The starting design was a 75-residue helical minibinder that sat with its second and third helices against a short helix and the neighbouring loops of its target, a bacterial multi-ubiquitin domain-containing protein. All structures and outcomes here came from predictions of the interface, not from measurement.

Target sequence: MEKHSNKQIIDDIIDLEQYAKKGEKPPKGKRYRIRIDKDYYVVDVSEMTGREILVLAGKTPPERFRLDQKLKGGATQKIELSDIVDLTTPGMERFMTLPLDQTEGGV

Starting binder sequence: MSKAEEVKELFEEAVKAYKENRRDAYEFLARMIEVFGSKKVSKLVQKAMLSPPDKEKVEKLFKEIKEELEKELSQ

Modelled complex:
């Protein structure tokens, strides 16, 4: 009996974008890789508030930013600062941030 | 309640939550940043959020956050 010693067996990091592409619910695990804008972050929680997500991405103070969640099928959902986001939600592709200043153009 | 008092209470709640292994420790820190938008404190909090599961690094960062808050709030 041999162990798979040269694989990435040390830690399981659950890649949420990969599971969303497969159309599968992410399993419960210790660590999750999430995408915020163009960057990736590893967290050790299965839930985060919108406030926490923004601070993690360096978007501070969080009240100056809009946070959206993109789901499989193209749906976009706004995340309020106090909303608790289950990172294992099926179809969760990524988060997106936008400054709340005058650059949005949506009057 | 003054902003300084609110910031201190939120930090104390974060420390308590962290010592109890509760995940809302970082939410308390994030709320603290929302109330008090110090760039230096915000960077320290971000570093703390990026440091799990390294508890020694997180604890050191909590100490640094406390020291910076005391400096900035004592003004």
């Amino acid at each position: 009996m041999e162990k798979h010693s040269n694989k990435q067996i040390i830690d399981d990091i659950i890649d949420l974008e990969q599971y969303a592409k497969k159309g599968e619910k992410p399993p419960k695990g210790k660590r999750y890789r999430i995408r915020i804008d163009k960057d990736y972050y590893v967290v050790d929680v299965s839930e985060m508030t919108g406030r926490e997500i923004l601070v993690l991405a360096g978007k501070t103070p969080p009240e100056r930013f809009r946070l959206d969640q993109k789901l499989k099928g193209g749906a976009t959902q706004k995340i309020e600062l106090s909303d608790i986001v289950d990172l294992t939600t099926p179809g969760m592709e990524r988060f997106m941030t936008l400054p709340l200043d005058q650059t949005e153009g949506g009057v | 309640m003054s902003k300084a008092e609110e910031v201190k209470e939120l930090f104390e709640e974060a420390v308590k939550a962290y010592k109890e292994n509760r995940r809302d420790a970082y939410e308390f820190l994030a709320r603290m940043i929302e109330v008090f938008g110090s760039k230096k404190v915000s960077k320290l909090v971000q570093k703390a959020m990026l440091s799990p599961p390294d508890k020694e690094k997180v604890e050191k960062l909590f100490k640094e956050i406390k020291e910076e808050l005391e400096k900035e709030l004592s003004q």

On binder helix 2, Glu27 and Glu34 formed salt bridges with target Arg51, while Ala30 and Arg31 lay against it. Binder Arg23 paired with target Asp44, and Ile33 touched target Val55 and Thr60. On helix 3, Met49 covered target Glu52, Val55 and Leu56, with Leu50 also resting on that leucine.

The first design combined Y26R, A30Q and S42L and was predicted to be severely damaging. Tyr26 had grazed target Glu52, while the small Ala30 and Ser42 had fitted against target Arg51 and Thr60. No reliable pose emerged with the larger replacements. Crowding was a plausible cause, though no mutation could be singled out.

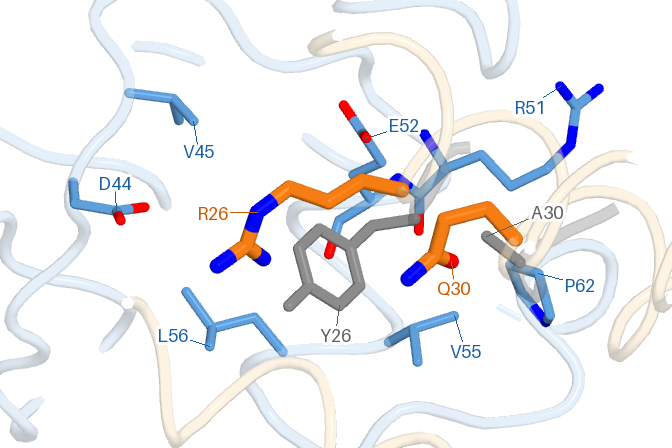
A30Q and Y26R overlaid on the earlier pose near target Arg51, Glu52 and Val55, with old side chains in gray, new ones in orange and target residues in blue. Dashes in these pictures mark polar contacts in a single prediction; the description keeps to bonds found in a majority of the models.

P52G, at the end of helix 3, gave a large predicted gain. Pro52 had rested on target Asp44, which the glycine only brushed, and binder Gln46 now settled against target Leu56. Removing the rigid ring may have let the helix seat more comfortably. This design became the baseline.

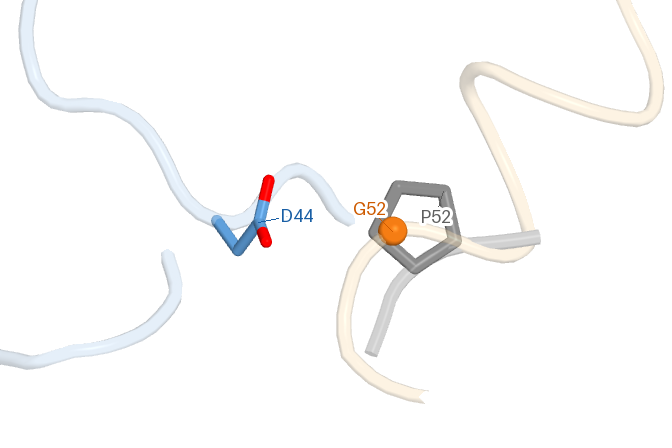
P52G beside target Asp44.

E27Y, R31E and S42Y together came out far behind in the prediction. Besides its salt bridge, Glu27 had hydrogen-bonded to target Thr49 and made a backbone hydrogen bond with target Glu52. Arg31 and Ser42 had touched target Arg51 and Thr60. The variant could not be placed with confidence, perhaps because tyrosine lacked the charge and compact shape that suited the Glu27 site.

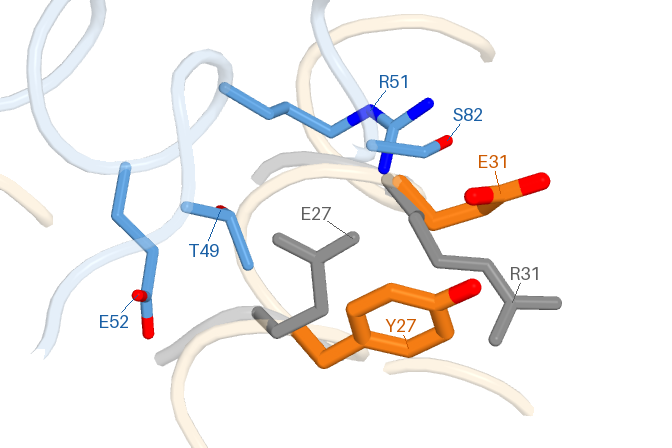
E27Y and R31E overlaid on the earlier pose, with target Thr49, Arg51 and Glu52.

Y26F alone, in helix 2, strongly underperformed in silico. Tyr26 lay against target Glu52 in the baseline, and removing just its hydroxyl left no dependable pose. The tyrosine had shown no hydrogen bond to the target, so the contacts did not explain a loss this large.

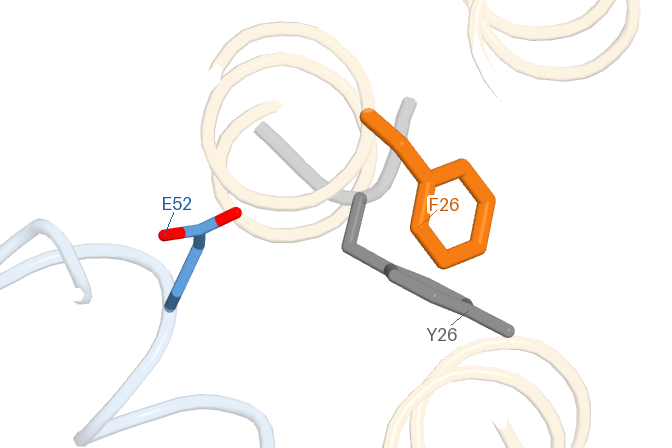
Y26F overlaid on the earlier pose beside target Glu52.

The next design carried Y26N, R31Y and G52Y and was a large predicted loss. The original residues had met target Glu52, Arg51 and, faintly, Asp44; where their replacements sat was uncertain. A bulky ring at binder position 52 may have undone the benefit of glycine, but either helix 2 mutation could also have contributed.

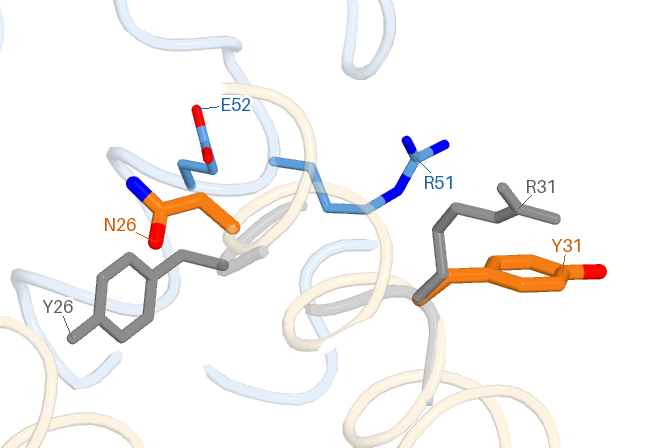
R31Y and Y26N on the earlier pose, with target Arg51 and Glu52.

R23L, G52Y and P53R were predicted to be highly damaging. Arg23 had only skimmed target Glu47 and Glu52, whereas Pro53, in the loop after helix 3, had leaned on target Asp44. No convincing complex formed in the model. Placing two large side chains at the helix exit may have disturbed that turn, even with arginine offering a complementary charge.

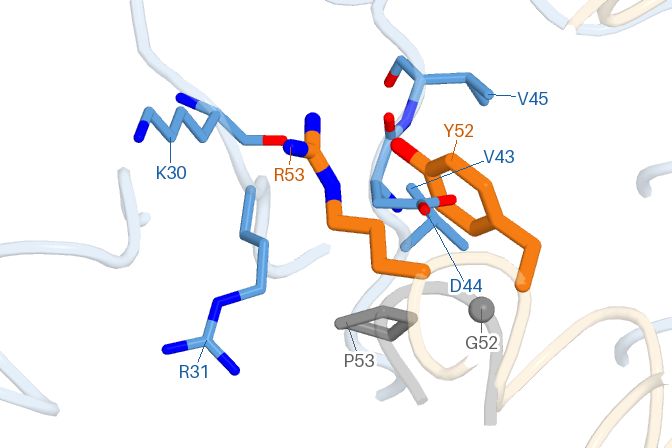
P53R and G52Y on the earlier pose near target Val43, Asp44 and Val45.

Combining R23G, Q46R and G52P put the design far behind the baseline in the prediction. Gln46 had lain against target Leu56 and hydrogen-bonded to its backbone, a fit that the longer arginine might not reproduce. The design also restored the less favored Pro52 and put a flexible glycine into helix 2. With no trustworthy pose, these effects could not be separated.

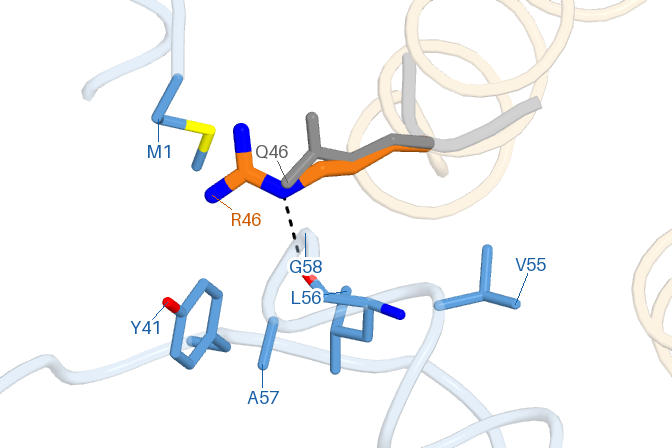
Q46R with target Tyr41, Val55 and Leu56.

E27I, M49Y and L50A produced a steep predicted loss, and the binder's placement became uncertain. Isoleucine could not supply Glu27's polar bonds to target Thr49 and Arg51. On helix 3, a rigid ring replaced the adaptable methionine over target Val55 and Leu56, and alanine shortened the leucine that had reached target Tyr41 and Leu56. Both the polar and the hydrophobic contacts probably suffered.

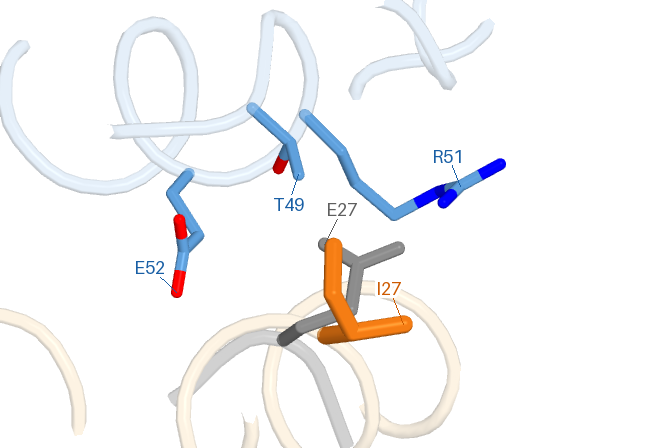
E27I on the earlier pose, with target Thr49, Arg51 and Glu52.

Y26R on its own was predicted to be severely damaging. Arginine might have seemed a natural partner for target Glu52, against which Tyr26 had rested, but no reliable arrangement resulted. An opposite charge was apparently not enough to replace the aromatic side chain.

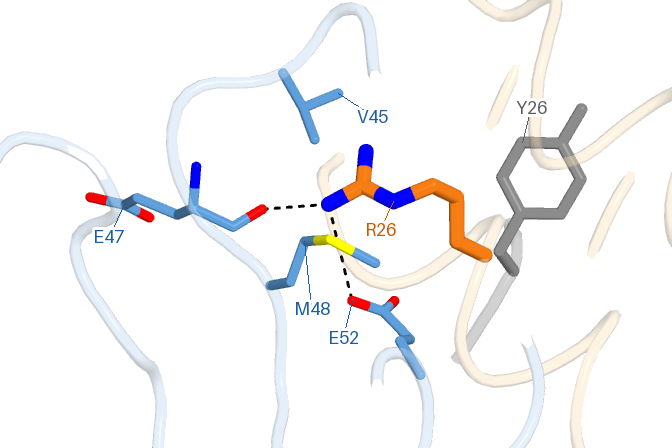
Y26R among target Val45, Glu47, Met48 and Glu52.

A design with R23Y, E27H and G52Y underperformed by a wide margin in silico. Arg23 and Gly52 had made only glancing contacts, whereas Glu27 had been bonded to target Thr49, Arg51 and Glu52. A mostly neutral histidine would be a poor substitute for that carboxylate, although the new tyrosines may also have contributed to the unresolved pose.

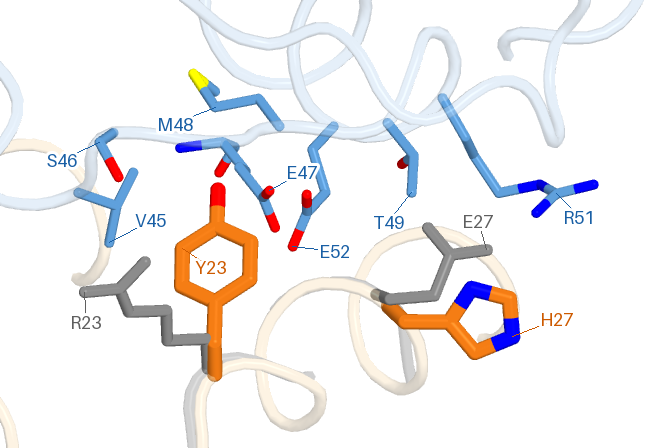
R23Y and E27H on the earlier pose near target Glu47, Thr49, Arg51 and Glu52.

R22K, Y26F and E34S came out ahead in the prediction. Glu34 had formed a salt bridge with target Arg51 and touched target Pro62; Ser34 instead hydrogen-bonded to target Arg51 and Glu63. A small neutral hydroxyl may suit a site flanked by opposite charges better than an acid does. Loop position 22 still made no steady contact, Phe26 only grazed target Glu52, and Glu27 lost its close packing against target Arg51. Y26F had been damaging alone, so its effect appeared to depend on its companions. All three mutations entered the baseline.

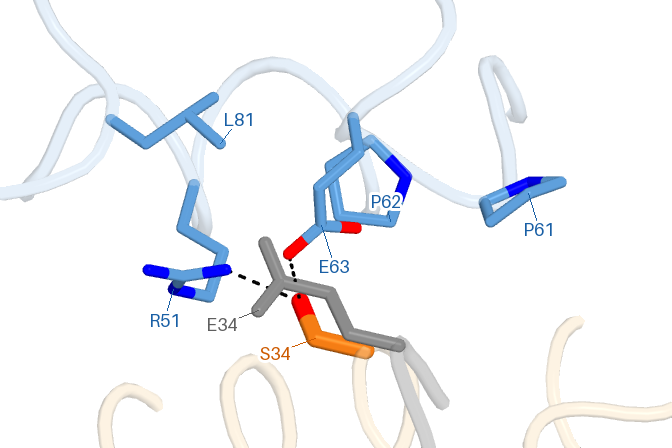
E34S with target Arg51, Pro62 and Glu63.

S34L, L50R and P53V brought a large predicted loss, with no well-defined complex. Leucine could not keep Ser34's hydrogen bonds, arginine put a charge where Leu50 had met target Tyr41 and Leu56, and valine replaced the proline on target Asp44. The first two looked like polarity mismatches, though neither was tested alone.

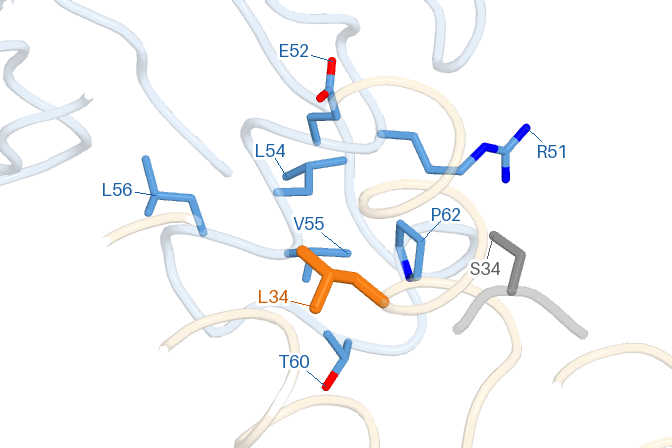
S34L on the earlier pose near target Arg51, Thr60 and Pro62.

K57R, in helix 4, was predicted to be tolerated, leaving the design about level. Neither side chain made steady contact with the target, and the positive charge was conserved. The baseline kept its lysine.

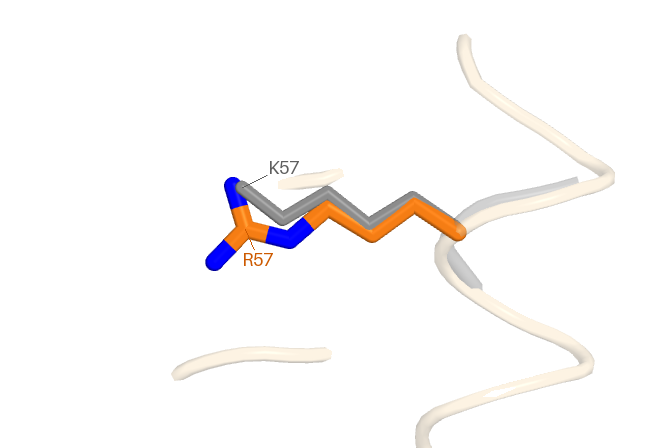
K57R, with no target residue near enough to draw.

R31Q alone fell far behind in the prediction. Arg31 had lain against target Arg51 despite their like charges, and the neutral glutamine gave no dependable pose. In this baseline, packing by the long side chain may have mattered more than any repulsion.

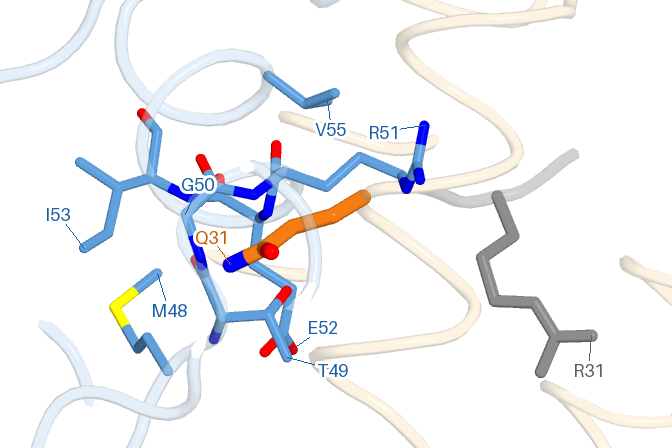
R31Q on the earlier pose, with target Thr49, Arg51 and Glu52.

G37P, S42A and Q46A were predicted to be advantageous. In the loop before helix 3, Pro37 reached target Pro61, where glycine had made no steady contact. Ala42 stayed on target Thr60 and Ala46 on target Leu56, although Gln46's hydrogen bond disappeared and binder Ile33 left Thr60. A stiffer loop and two helix-favoring alanines may together have outweighed those losses. All three were carried into the baseline.

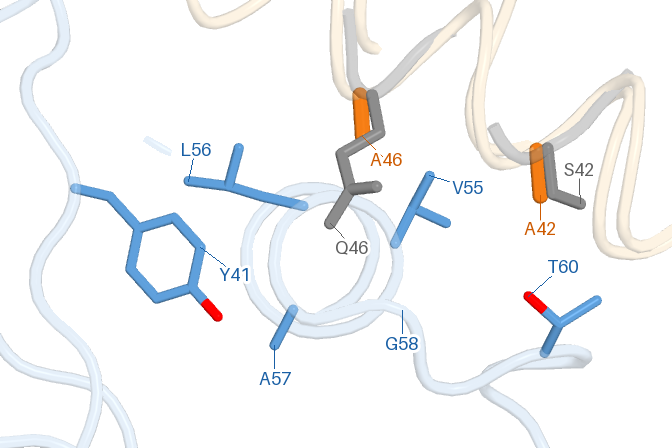
Q46A and S42A facing target Val55, Leu56 and Thr60.

K39E, P53S and L69I came out about even in the prediction. Ser53 replaced proline's packing on target Asp44 with hydrogen bonding, and binder Arg23 gained a salt bridge to target Glu47. Position 39 lost a faint touch on target Thr60, while position 69 stayed out of contact. The new polar bonds may have only repaid the cost of displacing water, and the baseline was unchanged.

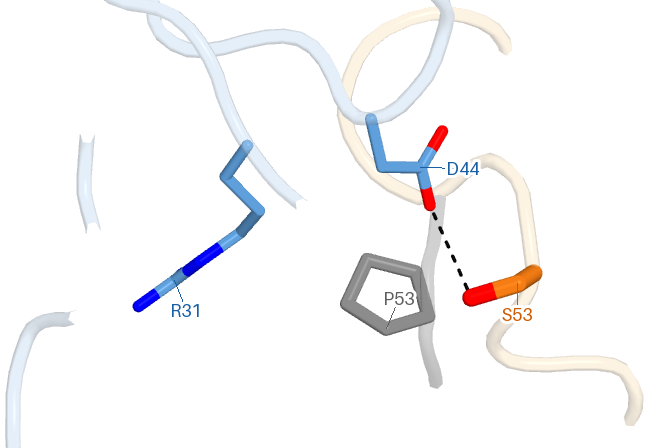
P53S with target Arg31 and Asp44.

R31Q, K39E and P53S together were predicted to be tolerated, with no clear gain, and were not kept. Gln31 lay against target Arg51 as arginine had, Glu39 rested on target Thr60, and Ser53 again hydrogen-bonded to target Asp44. R31Q had been very damaging earlier, so either the newer baseline or the accompanying mutations seemed to cushion it.

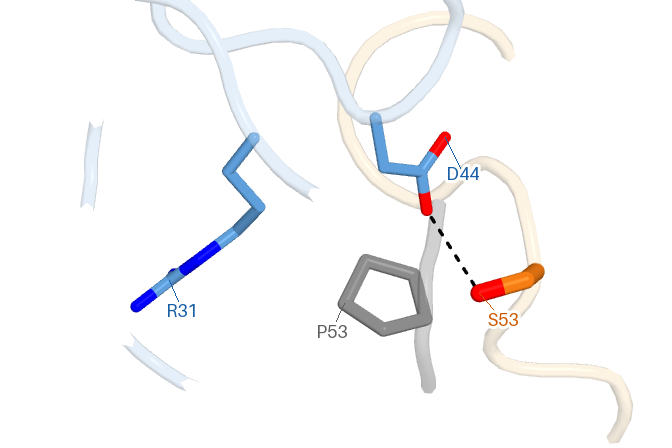
P53S in this design, beside target Asp44 and Arg31.

F26R, S34A and L50F strongly underperformed in silico. Arg26 formed a salt bridge with target Glu52 and a hydrogen bond to the backbone of target Glu47. Phe50 left target Tyr41 and spread over Val43, Val45, Met48 and Leu56. However, Ala34 lacked serine's hydrogen bonds to target Arg51 and Glu63, and binder Glu27 lost its own to target Thr49 and Glu52. The binder appeared to have shifted, collecting new contacts at the expense of more valuable ones.

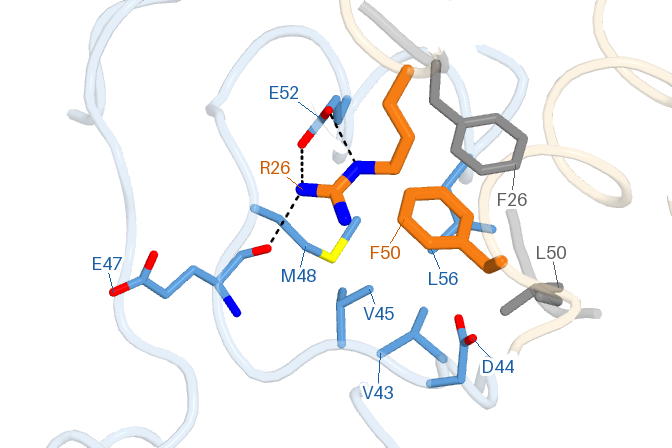
L50F and F26R with the old binder overlaid on the new pose, near target Val45, Glu47, Met48, Glu52 and Leu56.

The best design overall was the baseline established by G37P, S42A and Q46A, which also carried P52G, R22K, Y26F and E34S. It came out far ahead of the start in the prediction, with a confidently modelled interface.

Final binder sequence: MSKAEEVKELFEEAVKAYKENKRDAFEFLARMISVFPSKKVAKLVAKAMLSGPDKEKVEKLFKEIKEELEKELSQ

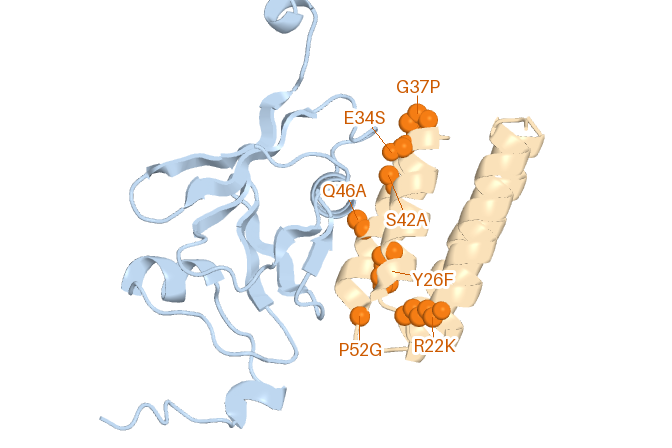
The whole final complex, with the target in pale blue, the binder in pale orange and side chains that differ from the start as orange spheres.

Against this target, the predictions favored a polar grip around target Arg51 beside a hydrophobic cover for target Val55 and Leu56. The grip used a carboxylate at binder position 27 and a small hydroxyl at 34, supported by Ala30 and Arg31. The cover came from binder Ile33, Val45, Ala46, Met49 and Leu50. At the edges, the preferred binder had proline at 37, alanine at 42 and glycine at 52, the only gain isolated to one mutation.

The predictions disfavored arginine at binder position 26, along with designs that replaced Glu27 or Leu50, made position 34 nonpolar, or added bulk at 42 or 52, although those changes were seen only in combinations. Phe26 and Gln31 depended on their context, and extra contacts brought no predicted benefit when the hydrogen bonds of binder positions 27 and 34 were lost.